Client: The target is a bacterial HTH psq-type domain-containing protein: MKKILKEMSLRERFDSRGFSPQAYAKAYKVDRKTLYQVFSGEATGKKDSSNKSGDVKKIIAQLKKDKVWIGPLPWEV

My starting antibody Fv is: VH: QVQLVQSGAEVKKPGASVKVSCKASGYTFTGYSFNWMRQAPGQGLEWMGWIHPGLGKTKYADKFQGRVTFTLDTSISTAYMELSRLRSDDTAVYYCARDDSGIDTIAYWGQGTLVTVSS VL: DVVMTQSPLSLPVTLGQPASISCRSSQSFQSSSSDSYLHWYLQKPGQSPQLLIYKVSNRYSGVPDRFSGSGSGTDFTLKISRVEAEDVGVYYCMQDSYLSYTFGQGTKLEIK

The two are predicted to dock like this:
Amino acid sequence: MKKILKEMSLRERFDSRGFSPQAYAKAYKVDRKTLYQVFSGEATGKKDSSNKSGDVKKIIAQLKKDKVWIGPLPWEV
Amino acid sequence: QVQLVQSGAEVKKPGASVKVSCKASGYTFTGYSFNWMRQAPGQGLEWMGWIHPGLGKTKYADKFQGRVTFTLDTSISTAYMELSRLRSDDTAVYYCARDDSGIDTIAYWGQGTLVTVSS
Amino acid sequence: DVVMTQSPLSLPVTLGQPASISCRSSQSFQSSSSDSYLHWYLQKPGQSPQLLIYKVSNRYSGVPDRFSGSGSGTDFTLKISRVEAEDVGVYYCMQDSYLSYTFGQGTKLEIK
Repeated sequence: MKKILKEMSLRERFDSRGFSPQAYAKAYKVDRKTLYQVFSGEATGKKDSSNKSGDVKKIIAQLKKDKVWIGPLPWEV
Repeated sequence: QVQLVQSGAEVKKPGASVKVSCKASGYTFTGYSFNWMRQAPGQGLEWMGWIHPGLGKTKYADKFQGRVTFTLDTSISTAYMELSRLRSDDTAVYYCARDDSGIDTIAYWGQGTLVTVSS
Repeated sequence: DVVMTQSPLSLPVTLGQPASISCRSSQSFQSSSSDSYLHWYLQKPGQSPQLLIYKVSNRYSGVPDRFSGSGSGTDFTLKISRVEAEDVGVYYCMQDSYLSYTFGQGTKLEIK
């Protein structure tokens, strides 16, 4: 019935926790548009990221603490 | 430096409730979920659920749904587990635990709280 | 739900000899080739569980290199190359490949 976490998309894992992007962005004081860009893959957190906000790393780091982001952090590879 | 310090042992009668505390230090309390586990005497570990302090979301294992409640007091960095309508088979050591995000699994455990339910 | 089955449940070992503990899951955790979310914990007498091995084969900080883990799919193994007195306790495998955690029944290692 349940997918294994590694088989889910980032957004699927986020949603399975019962989180909403608006509440999450408010709770951690990050830009909601940037959060959606992380979900879509537009904002990757790699060295050459085109994201202008400082929030991408903050968002990915928090998603990792929440086991929504699984595997290595993009800036550490 | 991450520390999880739990409240002391409890003795309860069947039908009562118990509330176990877990005080966290050495990290940002709202940044990590708490897991609760228990272990009956001579038995293995059993996951009870988690609570997310930043968003207040909870998940309870099916076995405990309806009898367990997780709460928080963020002002003192403390999580609580309350189990109601106690039975003798609820006698166990109860643990809080937290993930280490660098390794993506539980690495930090409280010292455990023995709850004895005697008829 | 996922069931984790350990064998043996009791493991008497002579000091200095190797030990091996098996963990089998009712479902495969493998979605990529390298890392299943299968972990090993040791609970020494009177203590909380402590992490030994995470993601099949990685030793947690401070864990001696006589401990090693292996496996894939549904079958996983913890090995101790030479058992020492301090290794006494109950060993648990655990999966957290879902939003829930499942432990094996435990394997009690004792010196005979």

How does it sit?

Consultant: Every structure and effect here is a computed prediction, without experimental testing. Antibody residues are marked HC (heavy chain) or LC (light chain), numbered sequentially along each; unmarked residues are the target's.

HC H52 and HC L55 cover a patch formed by F19, A23, Y24 and Y28, while HC W50 rests against R17. HC D99 and LC D96 form salt bridges with K67, and HC D104 with K64. The LC loops lie along the target's N-terminal stretch.

Client: What about S to D at HC position 33? The serine has no stable contact.

Consultant: Predicted affinity increases, and this variant becomes the template. The aspartate forms a salt bridge with R17, which probably outweighs repulsion from nearby D66.

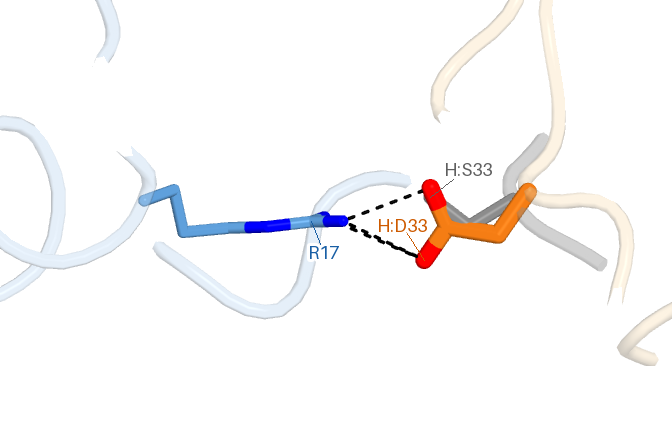
S to D at HC position 33 beside R17, with the old side chain gray, the new orange and target residues blue. Dashes in these pictures mark polar contacts in a single prediction; the text follows the consensus of the predictions, so the two can differ.

Client: And G to L at HC position 31 with G to V at HC position 54? The first glycine's backbone hydrogen-bonds to Q62; the second grazes A27 and Y28.

Consultant: Predicted affinity is essentially unchanged, so the template stays. Valine meets Y28 and leucine brushes K65, but the antibody shifts and loses other contacts with both, perhaps cancelling any gain.

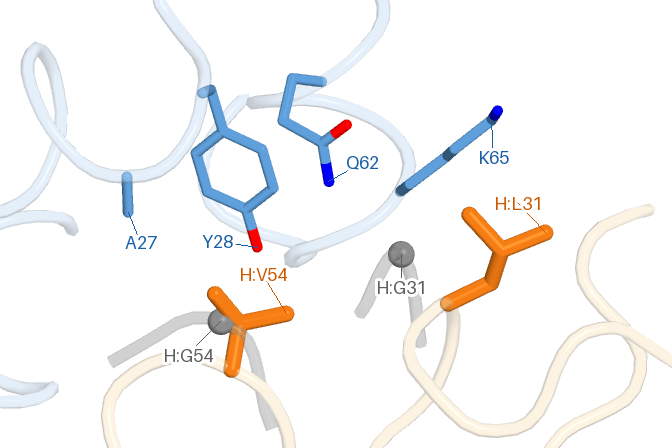
G to L at HC position 31 and G to V at HC position 54, with A27, Y28, Q62 and K65.

Client: Take F to L at LC position 29 with S to G at LC position 34. The phenylalanine skims K2 and I4; the serine has no lasting partner.

Consultant: The pair is predicted to impair binding severely. Leucine still skims I4, but LC Y98 leaves L5 and M8. A smaller side chain and a flexible glycine may together unsettle the loop.

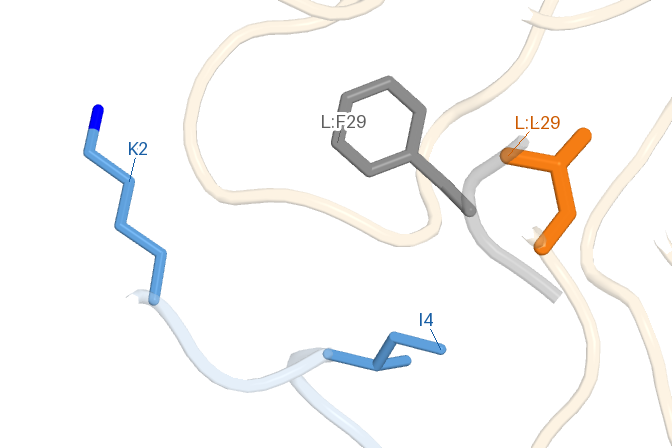
F to L at LC position 29, with K2 and I4.

Client: What of Y to W at LC position 98, where tyrosine lies against L5 and M8?

Consultant: Predicted binding holds level, and the template keeps tyrosine. Tryptophan reaches L5, R13, R17 and K67 and hydrogen-bonds to S16, so extra contacts need not bring a benefit.

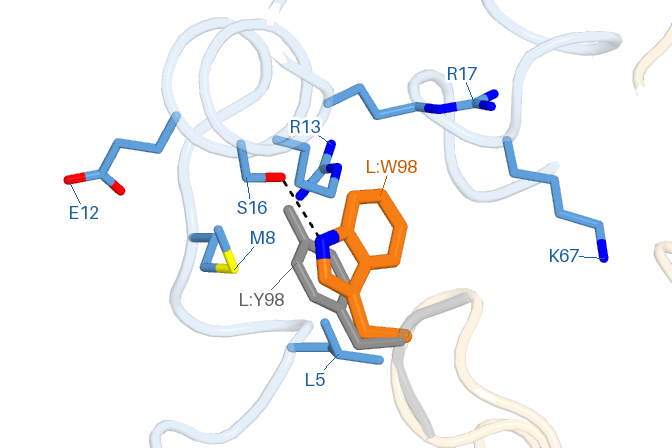
Y to W at LC position 98, with L5, M8, R13, S16, R17 and K67.

Client: Consider G to T at HC position 54, lightly touching A27 and Y28, with D to Q at HC position 99, salt-bridged to K67.

Consultant: Little change in affinity is predicted, and neither is kept. Threonine hydrogen-bonds to Y28; glutamine lies against K67 and bonds to the K65 backbone. These may offset the lost salt bridge.

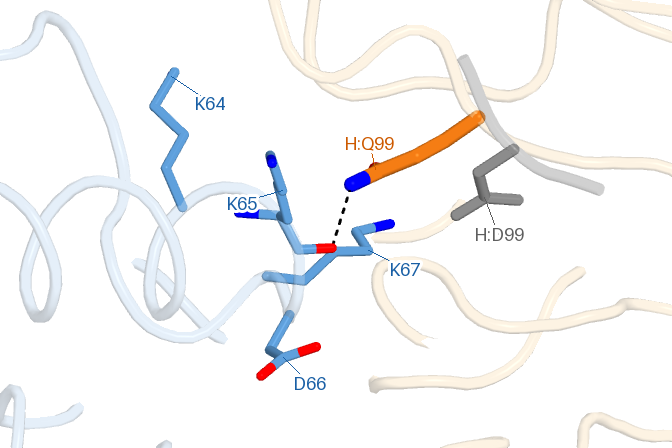
D to Q at HC position 99, with K64, K65, D66 and K67.

Client: And Q to T at LC position 30, which only brushes I4?

Consultant: Predicted affinity stays about the same, leaving the template as it is. Threonine is equally peripheral, which probably explains it.

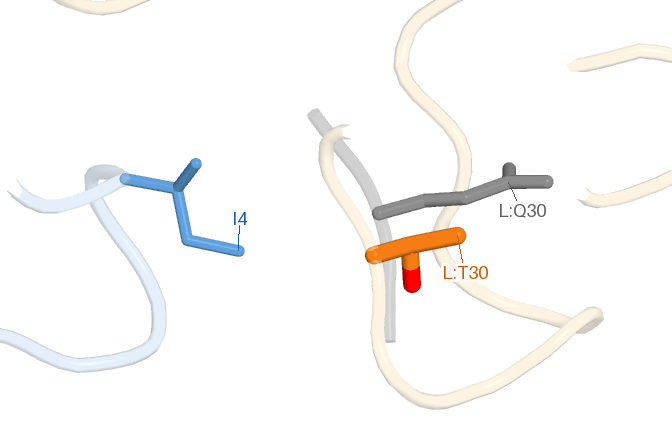
Q to T at LC position 30, beside I4.

Client: How about G to Y at HC position 54, next to A27 and Y28, with Y to E at LC position 101, which hydrogen-bonds to K67?

Consultant: Predicted affinity decreases sharply. No reliable bound arrangement emerges, so contacts cannot show which replacement is responsible.

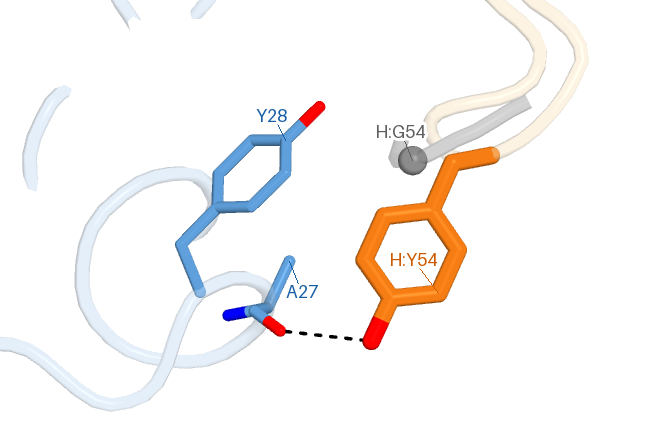
G to Y at HC position 54, with A27 and Y28.

Client: What if that glycine changes instead from G to N at HC position 54, alongside T to V at HC position 105, which grazes K67?

Consultant: This is predicted to impair binding. Asparagine hydrogen-bonds to Y28, and valine makes no stable contact. The antibody shifts, detaching HC positions 30 to 32 from Y28, Q62 and K65, a plausible cause.

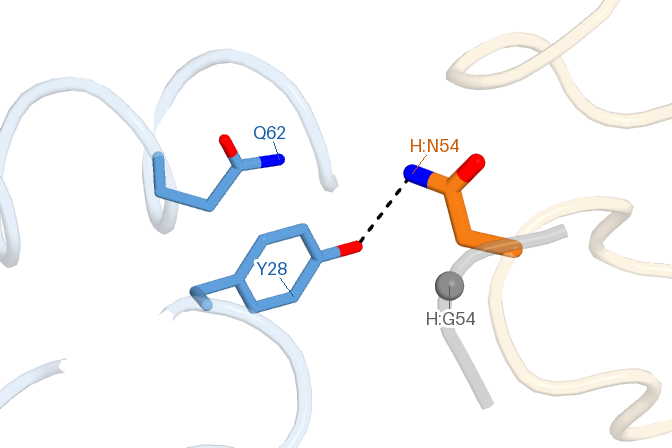
G to N at HC position 54, with Y28 and Q62.

Client: And F to M at LC position 29, at the fringe of K2 and I4?

Consultant: Binding is predicted to be much the same, and phenylalanine stays. Methionine just reaches I4, suggesting that an aromatic ring is dispensable here.

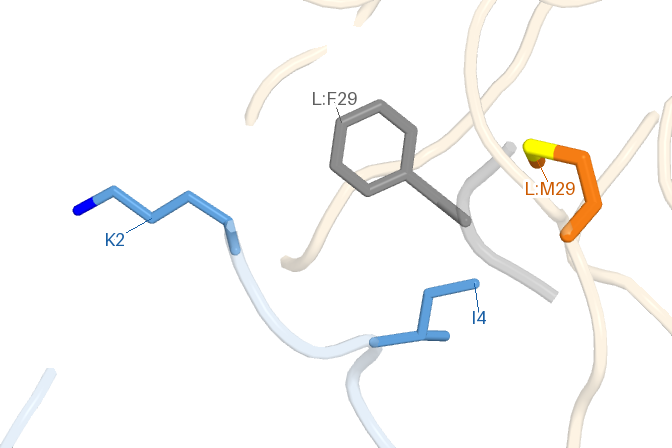
F to M at LC position 29, with K2 and I4.

Client: What does Y to E at LC position 101 do alone, given the tyrosine's hydrogen bond to K67?

Consultant: Predicted affinity decreases greatly, so this replacement could account for the earlier pair's result. Glutamate hardly reaches K67 despite their opposite charges, and HC D104 loses its backbone bond there. Removing the ring or crowding acids together may disturb the site.

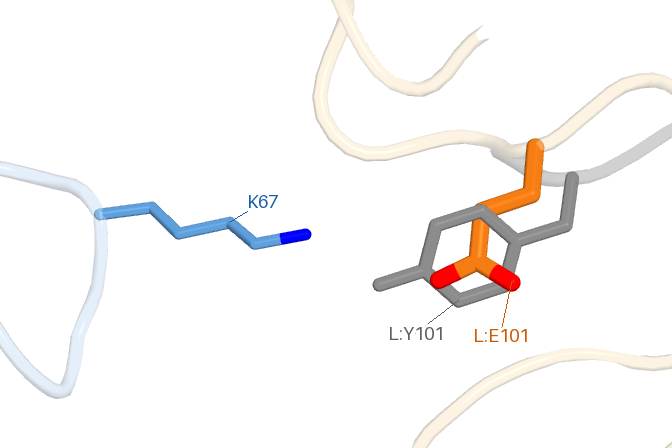
Y to E at LC position 101, beside K67.

Client: Take D to Y at HC position 33, salt-bridged to R17, with S to R at LC position 33, which has no steady partner.

Consultant: Together they are predicted to impair binding strongly. Tyrosine contacts R17, D66 and K67; arginine pairs with E7 but approaches positively charged R13. Losing the R17 bridge and some packing by HC H52 and HC L55 probably costs more than is gained.

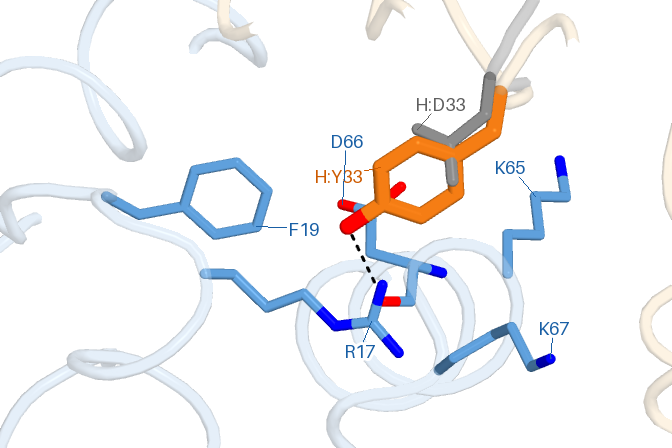
D to Y at HC position 33, with R17, F19, K65, D66 and K67.

Client: How about S to D at HC position 101, against K65, with S to T at LC position 31, brushing I4 and K6?

Consultant: Predicted affinity hardly moves, and neither is adopted. Aspartate rests on K65 without a salt bridge and threonine brushes I4, apparently adding little.

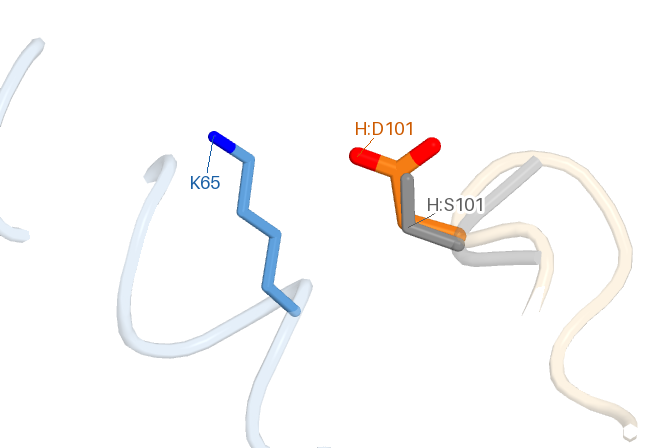
S to D at HC position 101, beside K65.

Client: And Y to A at LC position 98 with L to I at LC position 99? The tyrosine contacts L5 and M8, the leucine R17 and K67.

Consultant: A large decrease in affinity is predicted, with no dependable model of the complex. Lost aromatic bulk, altered branching or both could be responsible.

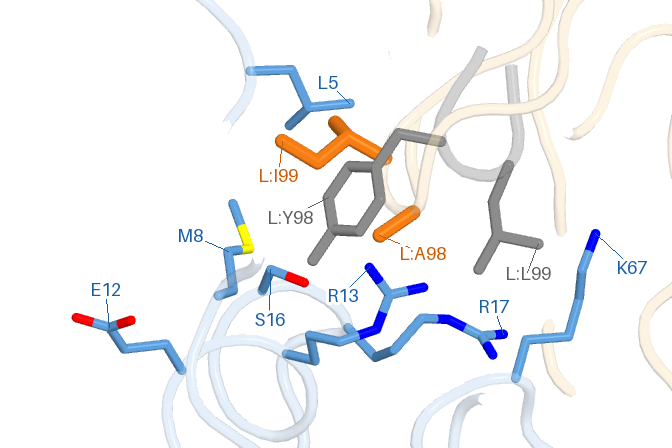
Y to A at LC position 98 and L to I at LC position 99, with L5, M8, R17 and K67.

Client: Consider G to P at HC position 31, backbone-bonded to Q62, with D to K at LC position 96, salt-bridged to K67.

Consultant: These are predicted to impair binding heavily, and the antibody's placement is uncertain. Lysine may repel K67, and proline may constrain the HC loop, but their effects aren't separated.

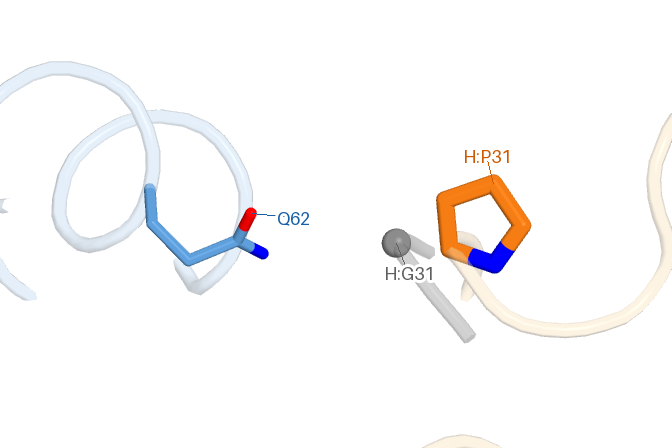
G to P at HC position 31, beside Q62.

Client: What about D to E at HC position 99, paired with K67, plus Q to T at LC position 30, grazing I4?

Consultant: This variant is predicted to improve binding, and both replacements enter the template. Glutamate keeps the salt bridge and also packs against K67, as does LC Y37, although LC Y101 loses its hydrogen bond. Threonine has no stable contact and was neutral alone, so the longer acid is the likelier contributor.

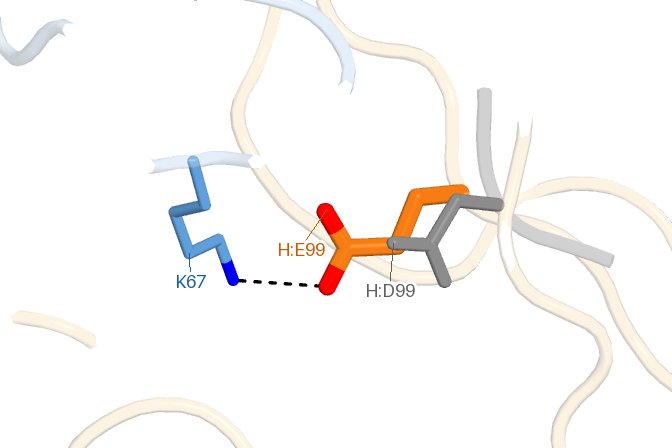
D to E at HC position 99, beside K67.

Client: And G to Q at HC position 31 with D to E at HC position 104? The glycine's backbone bonds to Q62; the aspartate pairs with K64, its backbone bonding to K67.

Consultant: Predicted affinity increases, and both are kept. The old contacts survive. Glutamine adds packing against Q62 and K65 and a hydrogen bond to K65, while glutamate bonds to the G71 backbone. Longer reach plausibly helps, though neither can be credited alone.

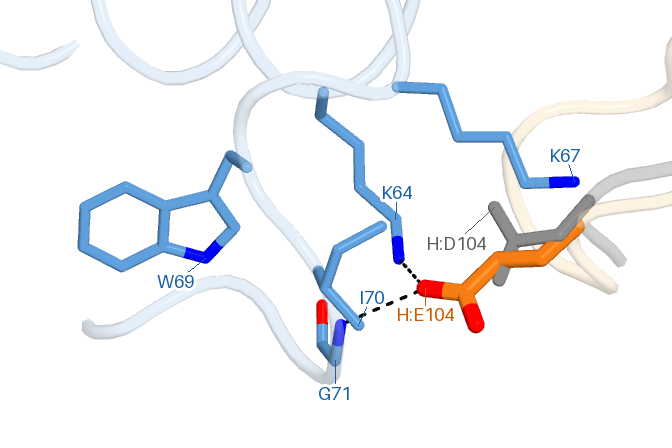
D to E at HC position 104, with K64, K67, W69, I70 and G71.

Client: Which design is best overall?

Consultant: The one carrying HC Q31, HC D33, HC E99, HC E104 and LC T30. It is confidently modelled, with predicted binding far better than at the start: VH: QVQLVQSGAEVKKPGASVKVSCKASGYTFTQYDFNWMRQAPGQGLEWMGWIHPGLGKTKYADKFQGRVTFTLDTSISTAYMELSRLRSDDTAVYYCAREDSGIETIAYWGQGTLVTVSS VL: DVVMTQSPLSLPVTLGQPASISCRSSQSFTSSSSDSYLHWYLQKPGQSPQLLIYKVSNRYSGVPDRFSGSGSGTDFTLKISRVEAEDVGVYYCMQDSYLSYTFGQGTKLEIK

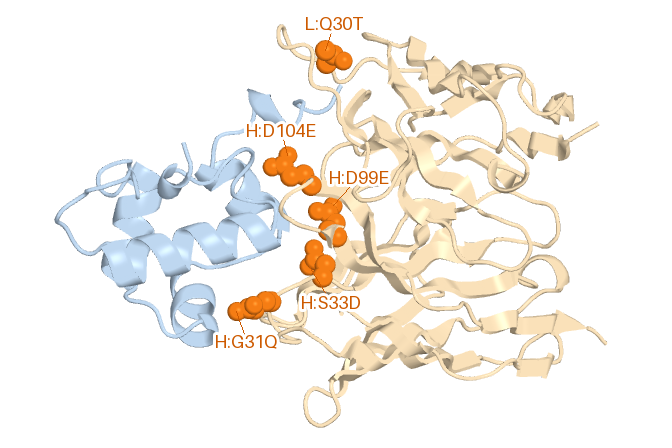
The final complex, with the target pale blue, the antibody pale orange and side chains that differ from the start as orange spheres.

Client: So what does this target want?

Consultant: The predictions favor well-placed acids facing its basic residues: HC position 33 for R17, HC position 99 and LC position 96 for K67, and HC position 104 for K64. The best design uses glutamate at HC positions 99 and 104, and a long polar side chain at HC position 31. It retains HC H52 and HC L55 on the patch around F19, an aromatic at LC position 98 and leucine at LC position 99.

Charge alone is insufficient, since tyrosine is strongly preferred to glutamate at LC position 101. No variant enlarging HC G54 improves predicted binding. On evidence from paired replacements only, the predictions also discourage removing the acid facing R17, placing a positive charge beside K67, and trimming the side chain against L5 and M8.